The surface this nanobody covers is a patchwork of short strands and loops, largely hydrophobic with some polar and charged side chains, that runs out to the target's C-terminal tail. The target is a mannose-1-phosphate guanyltransferase C-terminal domain-containing protein from Pentapetalae, possibly just one domain of it. All structures and binding effects described here come from prediction, not from experiment.

The target sequence: MVLPGFWMDIVDESAKIGEGCLIGPHVAIGSGCIVESGVRLSRCTLMRGVHVKKHACISTSIIGWHSTVGQWARVENMTILGKDVHVRDEIYSNGGVVLPHKEIKSNILNSEIVM

The starting nanobody: QVQLVESGGGPVEAGGSLRLSCAASGRISSNAPMAWFRQAPGKEREFLSVLYWSNGRTSIADSVKGRFTMSRDPAKITVYLQMNGLKPEDTAVYYCAAVQYDIDYPRFKLDITIDWGQGTQVTVSS

Folding the sequences together gives this model.
């Protein structure tokens, strides 16, 4: 897994960012993303059309296009979500690699491949 | 794009050990994780372990923790699965996998696919 190396944050102008978010360092946000209020993002990439719900925390991870990250979810440590992956509210992912079209209903406590 | 060849399977008595090998040929990104899965007859493939090639970090499924370990040969693109304390329920085809990332940075798209080996049969007799 290779995370993009960014000198600064890159946020597409079409992205909708809610109140009270903390974005950065090293964040890229693709077109059409929705980042709800109170979200914290660091060292991560949100692909096109990603929806991050209130108070979620994403760090050192890549979120595939059209995926959702639930309220209060915590996604970290080189987690890679494929296309159209839906992380339920309050889920924790520690380095999960999730193939497309999955719903994550339970925590990923150690790196694993979900297919 | 990458070809994976598993070896080391075969029959073994309960309580025994086997070491599976998976040799990769073709291009593998240094950041692509490699993994072991198994599939028993009539069941879906089960994740067993993953190894991140660049730093050697591994993770193993709870169902086999303490009995199975994953390792690599950094001089060759080869990963291993050491299986100890084998039980009849470990009988399955064991597959090596390489996870491929296809990132389209200009379009902010990510595709994840898995390249599979052909599998090696492990049969544990009681």
């Amino acid at each position: 897994m290779v995370l993009p190396g960014f000198w600064m944050d890159i946020v597409d102008e079409s992205a909708k960012i809610g109140e009270g978010c903390l974005i950065g360092p090293h964040v890229a946000i693709g077109s059409g993303c929705i980042v709800e209020s109170g979200v914290r993002l660091s060292r991560c990439t949100l692909m096109r059309g990603v929806h991050v719900k209130k108070h979620a925390c994403i760090s050192t991870s890549i979120i595939g296009w059209h995926s959702t990250v639930g309220q209060w979810a915590r996604v970290e440590n080189m987690t890679i979500l494929g296309k159209d992956v839906h992380v339920r509210d309050e889920i924790y992912s520690n380095g999960g690699v999730v193939l497309p079209h999955k719903e994550i209903k339970s925590n990923i406590l150690n790196s694993e491949i979900v297919m | 794009q990458v070809q994976l060849v598993e070896s080391g399977g075969g029959p073994v008595e309960a309580g025994g050990s086997l070491r599976l090998s998976c040799a990769a040929s073709g291009r593998i990104s240094s950041n692509a994780p490699m993994a072991w899965f198994r599939q028993a007859p009539g069941k879906e493939r089960e994740f067993l372990s993953v190894l991140y090639w660049s730093n050697g970090r591994t993770s193993i499924a709870d169902s086999v923790k303490g009995r199975f370990t994953m390792s690599r040969d950094p001089a060759k693109i080869t990963v291993y699965l050491q299986m100890n304390g084998l039980k009849p329920e470990d009988t399955a085809v064991y597959y090596c996998a390489a996870v491929q990332y296809d990132i389209d940075y200009p379009r902010f798209k990510l595709d994840i696919t898995i390249d599979w080996g052909q599998g090696t049969q492990v049969t544990v007799s009681s």

Numbering is sequential along each chain and follows no antibody scheme. The binder's CDR3 lies across the body of the site, while CDR2 and framework residues Phe37, Phe47 and Trp116 hold the target's tail between Ser111 and Met115. Each trial is compared with the parent sequence, the best design up to that point, and all mutations are in the binder.

In the first trial, p.Ile112Phe is a large predicted loss for binding. Ile112 in CDR3 rests against target Gly82 and Leu99. The phenylalanine keeps Gly82 but leaves Leu99 for Ile80, Val97 and Pro100. Further along the loop, Ile103, Tyr105 and Arg107 pick up contacts, while Phe108 loses both its packing and its backbone hydrogen bond with target Arg48. The ring seems too bulky to fit without displacing the loop, and the new contacts apparently do not repay that.

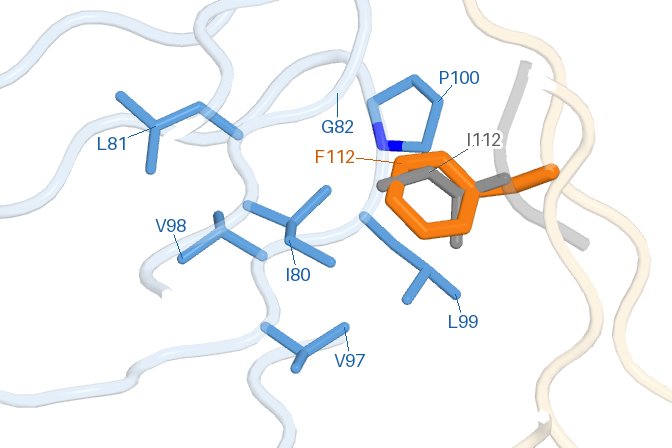
The p.Ile112Phe site, with the old side chain in gray, the new one in orange and target residues, including Ile80, Gly82, Val97, Leu99 and Pro100, in blue. Each close-up shows one of several predicted models, with close polar atoms joined by dashes; a bond that most other predictions lack is treated as absent in the text.

The modelled interface after p.Arg107Leu + p.Asp111Ala is plausibly less stable. Both CDR3 positions are peripheral: residue 107 only grazes target Arg48 as either arginine or leucine, and Asp111 brushes target Trp65, a contact that alanine does not keep. Such small changes do not explain the loss, and neither mutation can be blamed individually.

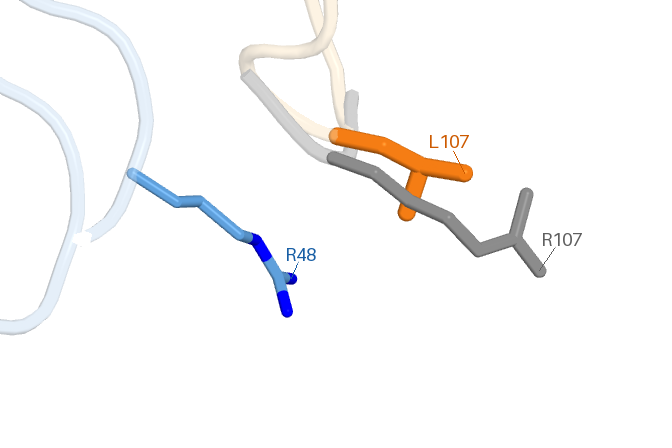
The p.Arg107Leu site beside target Arg48.

The binder with p.Ile103Leu + p.Phe108Ala is predicted to underperform the parent sequence by a wide margin, and it cannot be placed on the target with confidence. In the parent, Ile103 only skims target Met47. Phe108, however, is nestled among target Ala28, Ile29, Gly30, Thr45, Met47 and Arg48, and alanine would leave most of that space empty. Removing the ring is the likelier cause, although this paired change does not isolate it.

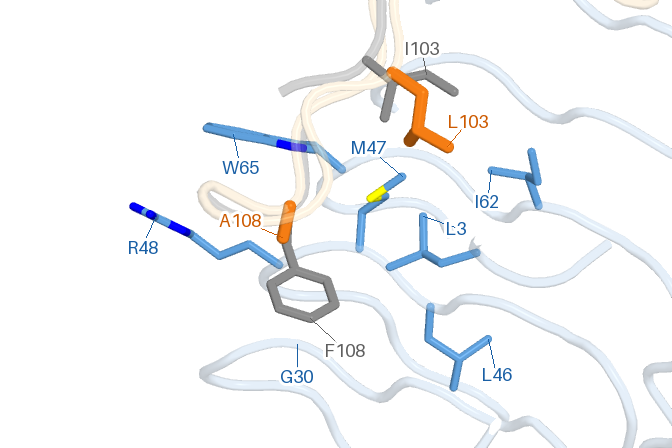
The p.Ile103Leu + p.Phe108Ala sites, with target residues including Gly30, Met47, Arg48 and Ile62.

Introduced into the parent sequence, p.Asn31Leu + p.Ile114Leu produces essentially no net change in predicted binding. Asn31 in CDR1 lightly touches target Met1 and Val2, whereas the leucine finds no lasting partner. In CDR3, Leu114 keeps the isoleucine's contact with target Leu99 and adds target Ile113. Either aliphatic shape seems to suit this hydrophobic spot, but the pair is not carried forward.

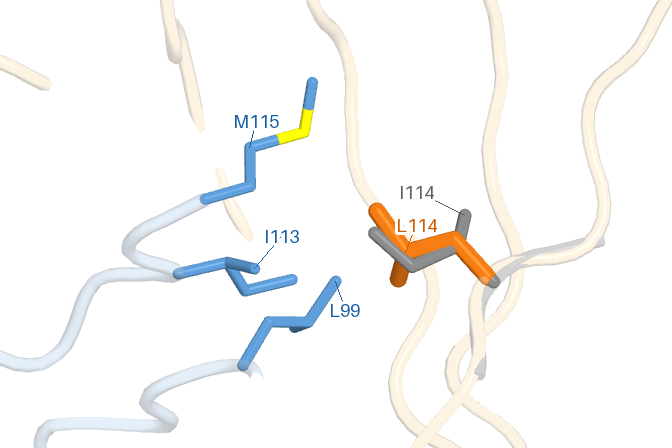
The p.Ile114Leu site, with target Leu99, Ile113 and Met115.

The mutation p.Lys109Glu is a predicted gain for binding. Lys109 in CDR3 leans on target Trp65, with its positive charge close to that of target Arg48. Glutamate keeps the tryptophan contact, lies against Arg48 and forms a salt bridge with it. Replacing repulsion with attraction is the natural explanation, and this design becomes the parent sequence.

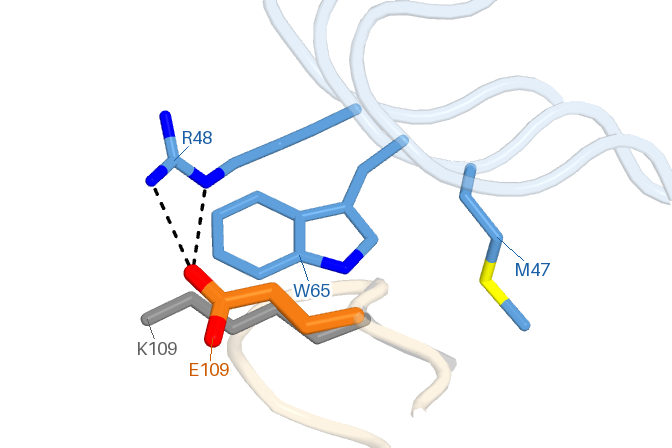
The p.Lys109Glu site, with target Met47, Arg48 and Trp65.

After p.Glu109Ile, the predicted interface is plausibly less stable. Isoleucine still touches target Trp65, but the salt bridge and the packing with Arg48 are both gone. This suggests that the glutamate contributes an attraction of its own, beyond relieving the lysine's repulsion.

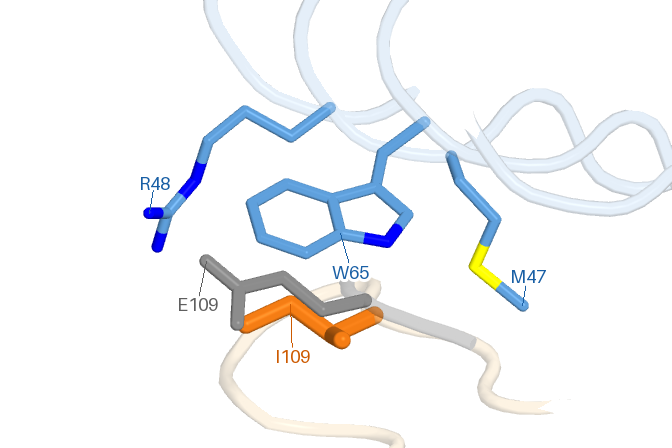
The p.Glu109Ile site, with target Met47, Arg48 and Trp65.

The binder with p.Ser59Thr is expected to underperform the parent sequence. Ser59 in CDR2 sits against target Ser111 and hydrogen-bonds to its backbone. Threonine touches both Asn110 and Ser111 of the target but loses that bond. It still has a hydroxyl, so the added methyl group probably prevents it from pointing the right way.

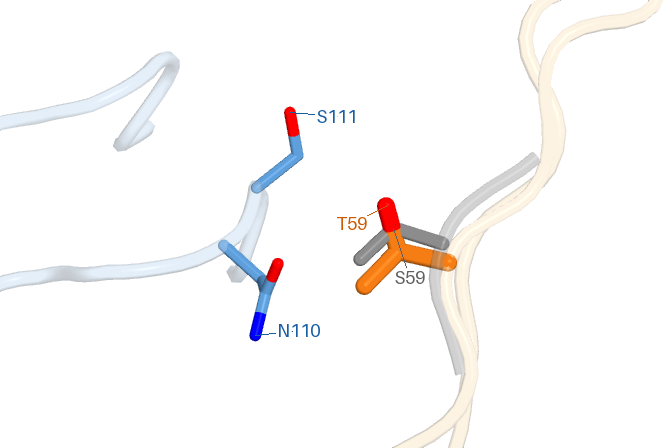
The p.Ser59Thr site, with target Asn110 and Ser111.

Placed in the parent sequence, p.Glu109Tyr + p.Asp111Ile produces a loss in computed binding. Tyrosine retains target Trp65 but gives up the salt bridge to Arg48, and Ile111 lacks the aspartate's light touch on Trp65. Between them, binder Leu110 loses its backbone hydrogen bond to the same tryptophan. The missing salt bridge fits the result with isoleucine at 109, though either mutation could contribute here.

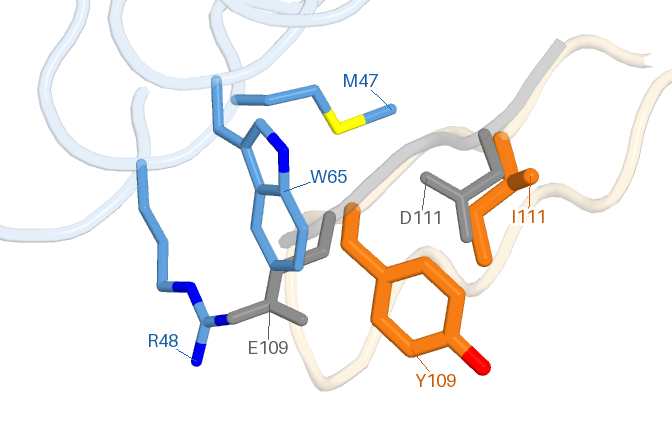
The p.Glu109Tyr + p.Asp111Ile sites, with target Met47, Arg48 and Trp65.

The mutation p.Leu110Gln is a predicted loss for binding. Leu110 in CDR3 lies against target Met47, and its backbone hydrogen-bonds to Trp65. Glutamine preserves both interactions and adds a hydrogen bond to the backbone of target Leu81, while binder Ile103 settles onto Met47. The contacts alone therefore do not explain the result. One possibility is that stripping water from an amide in these hydrophobic surroundings costs more than the new bond returns.

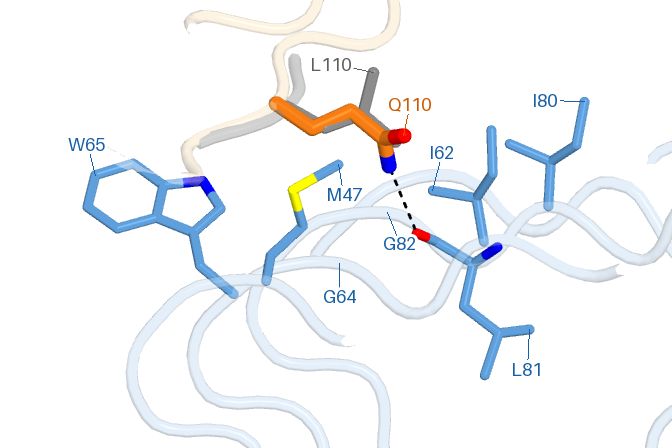
The p.Leu110Gln site, with target residues including Met47, Ile62, Trp65 and Leu81.

With p.Tyr101Phe + p.Tyr105Arg, the modelled interface is plausibly more stable. Both positions are in CDR3. In the parent sequence Tyr101 now lies on target Ile80 and Val97, and phenylalanine keeps the same partners. Tyr105 touches target Pro4, whereas the arginine has no persistent contact. Dropping a hydroxyl may suit the nonpolar patch under residue 101, but the contacts show no obvious gain and neither mutation can take the credit alone. Both are carried into the new parent sequence.

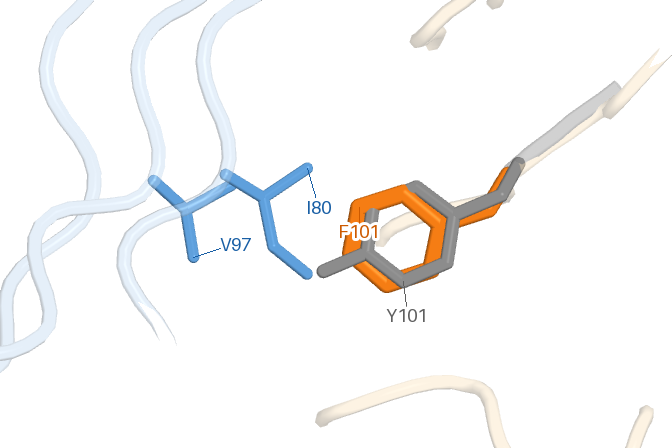
The p.Tyr101Phe site, with target Ile80 and Val97.

The binder with p.Leu110Arg falls far below the parent sequence in predicted binding, and no reliable bound arrangement emerges. The leucine it replaces sits on target Met47, near Ile62, Ile80 and Leu81, which is poor company for a long, charged side chain. Taken with the glutamine result, this suggests that the position needs to be nonpolar.

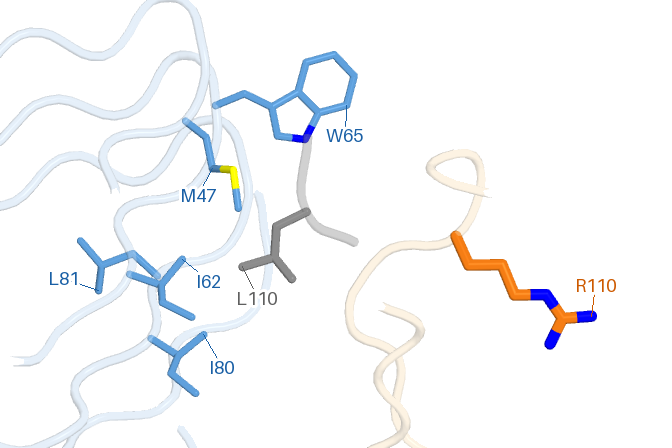
The p.Leu110Arg variant laid onto the earlier design's pose, with target Met47, Ile62, Trp65, Ile80 and Leu81.

Introduced into the parent sequence, p.Glu109Asp produces a large loss in predicted binding. Aspartate keeps the negative charge and the contact with target Trp65, yet it neither touches Arg48 nor forms the salt bridge. Being one methylene shorter, it presumably cannot reach. Isoleucine and tyrosine also lack that bridge, so the contacts leave unexplained why this drop is so steep.

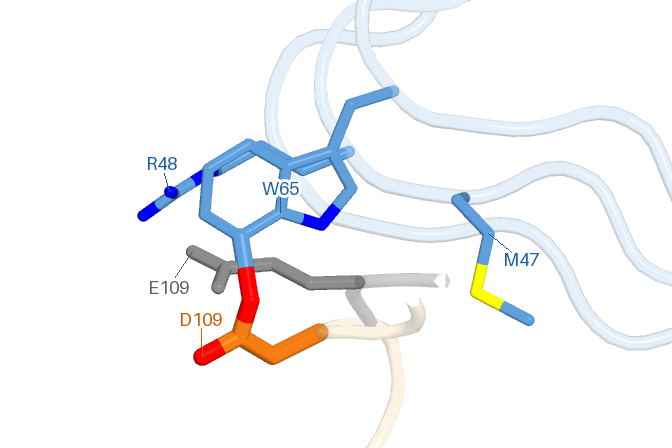
The p.Glu109Asp site, with target Met47, Arg48 and Trp65.

The pair p.Ser54Ala + p.Val99Ile is predicted to be roughly binding-neutral. Position 54 in CDR2 has no regular contact with the target as either residue. In CDR3, Ile99 meets target Ile113 just as the valine does, so the extra carbon seems to fit without finding a new partner. The parent sequence is kept.

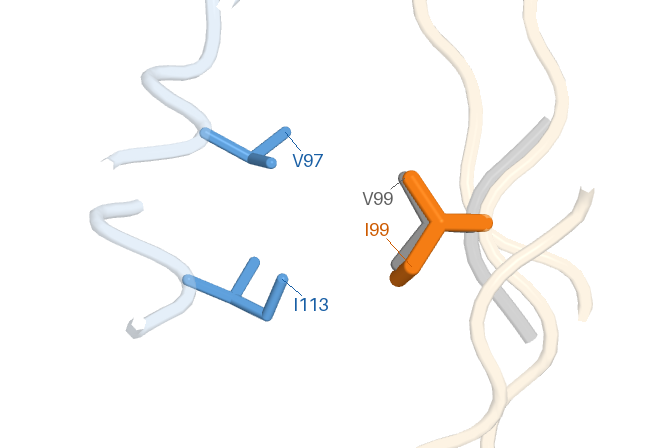
The p.Val99Ile site, with target Val97 and Ile113.

After p.Ser54Ala alone, the computed interface is plausibly as stable as before. Neither serine nor alanine engages the target, so the hydroxyl has no interaction there to lose. This also implies that p.Val99Ile is close to neutral in the previous trial.

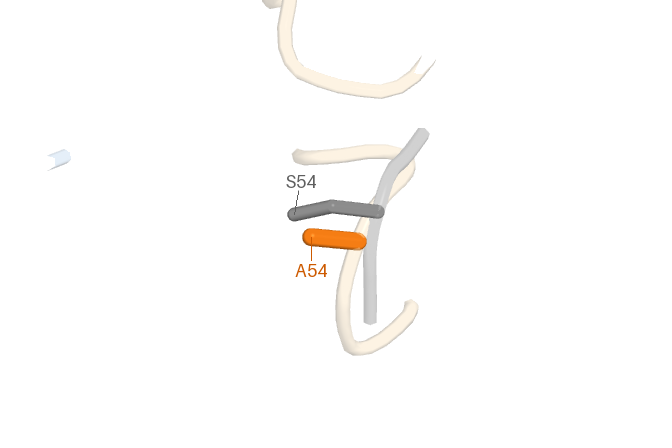
The p.Ser54Ala site, with no target residue close enough to be drawn.

The binder with p.Ser29Leu roughly matches the parent sequence in predicted binding. This CDR1 position makes no sustained contact before or after the mutation, and the larger hydrophobic side chain apparently has no target surface to cover.

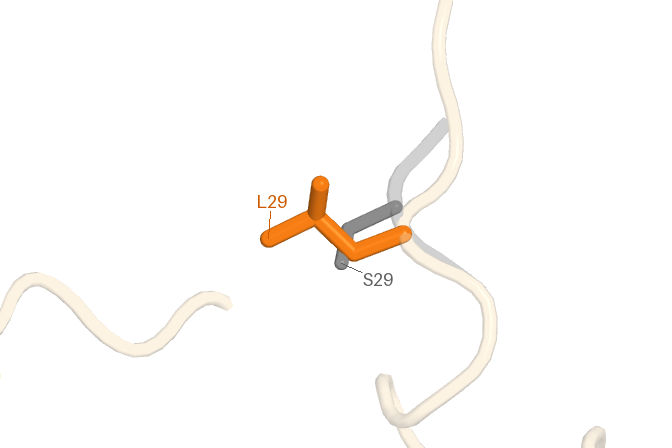
The p.Ser29Leu site, with no target residue near enough to be shown.

Combined in the parent sequence, p.Ser29Leu + p.Ser54Ala produces no appreciable change in predicted binding. Both positions remain clear of the target, as they do singly, and neither mutation is retained.

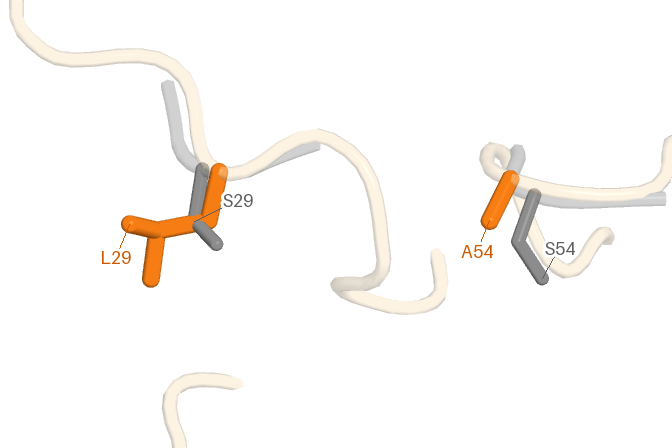
The p.Ser29Leu + p.Ser54Ala sites, with no target residue within drawing range.

The best design overall carries p.Tyr101Phe + p.Tyr105Arg + p.Lys109Glu. It is predicted to bind far better than the starting nanobody, and its interface is modelled with confidence.

The final sequence: QVQLVESGGGPVEAGGSLRLSCAASGRISSNAPMAWFRQAPGKEREFLSVLYWSNGRTSIADSVKGRFTMSRDPAKITVYLQMNGLKPEDTAVYYCAAVQFDIDRPRFELDITIDWGQGTQVTVSS

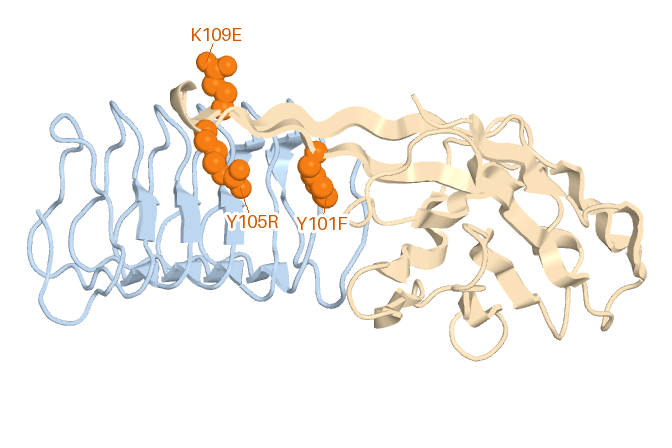
The whole final complex, with the target in pale blue, the binder in pale orange and the side chains that differ from the start as orange spheres.

Against this target, the predictions favor a closely fitted, mostly hydrophobic CDR3 with a precisely placed negative charge. Binder Phe108 fills the patch around target Ala28, Gly30, Thr45 and Met47, and its backbone bonds to that of Arg48. Position 109 does best as glutamate, which has both the charge and the length to pair with target Arg48 while resting on Trp65. Leucine at 110 suits target Met47, and the compact isoleucine at 112 suits Gly82 and Leu99. An aromatic ring at 101 covers target Ile80 and Val97, with phenylalanine there favored in the company of Arg105.

At the target's tail, the predictions favor serine at binder position 59 for its hydrogen bond to the Ser111 backbone. Binder Phe37, Arg45, Phe47, Val50, Tyr52 and Trp116 line this part of the interface, though none is varied in these trials. Positions 99 and 114 appear to accept similar aliphatic side chains, and the mutations at 29 and 54 make little difference. The changes to avoid are a positive, uncharged or shortened side chain at 109, a polar or charged one at 110, a bulky ring at 112, threonine at 59 and probably a small residue at 108. The paired changes at 107 and 111 also warrant caution, even though those residues sit at the edge of the interface.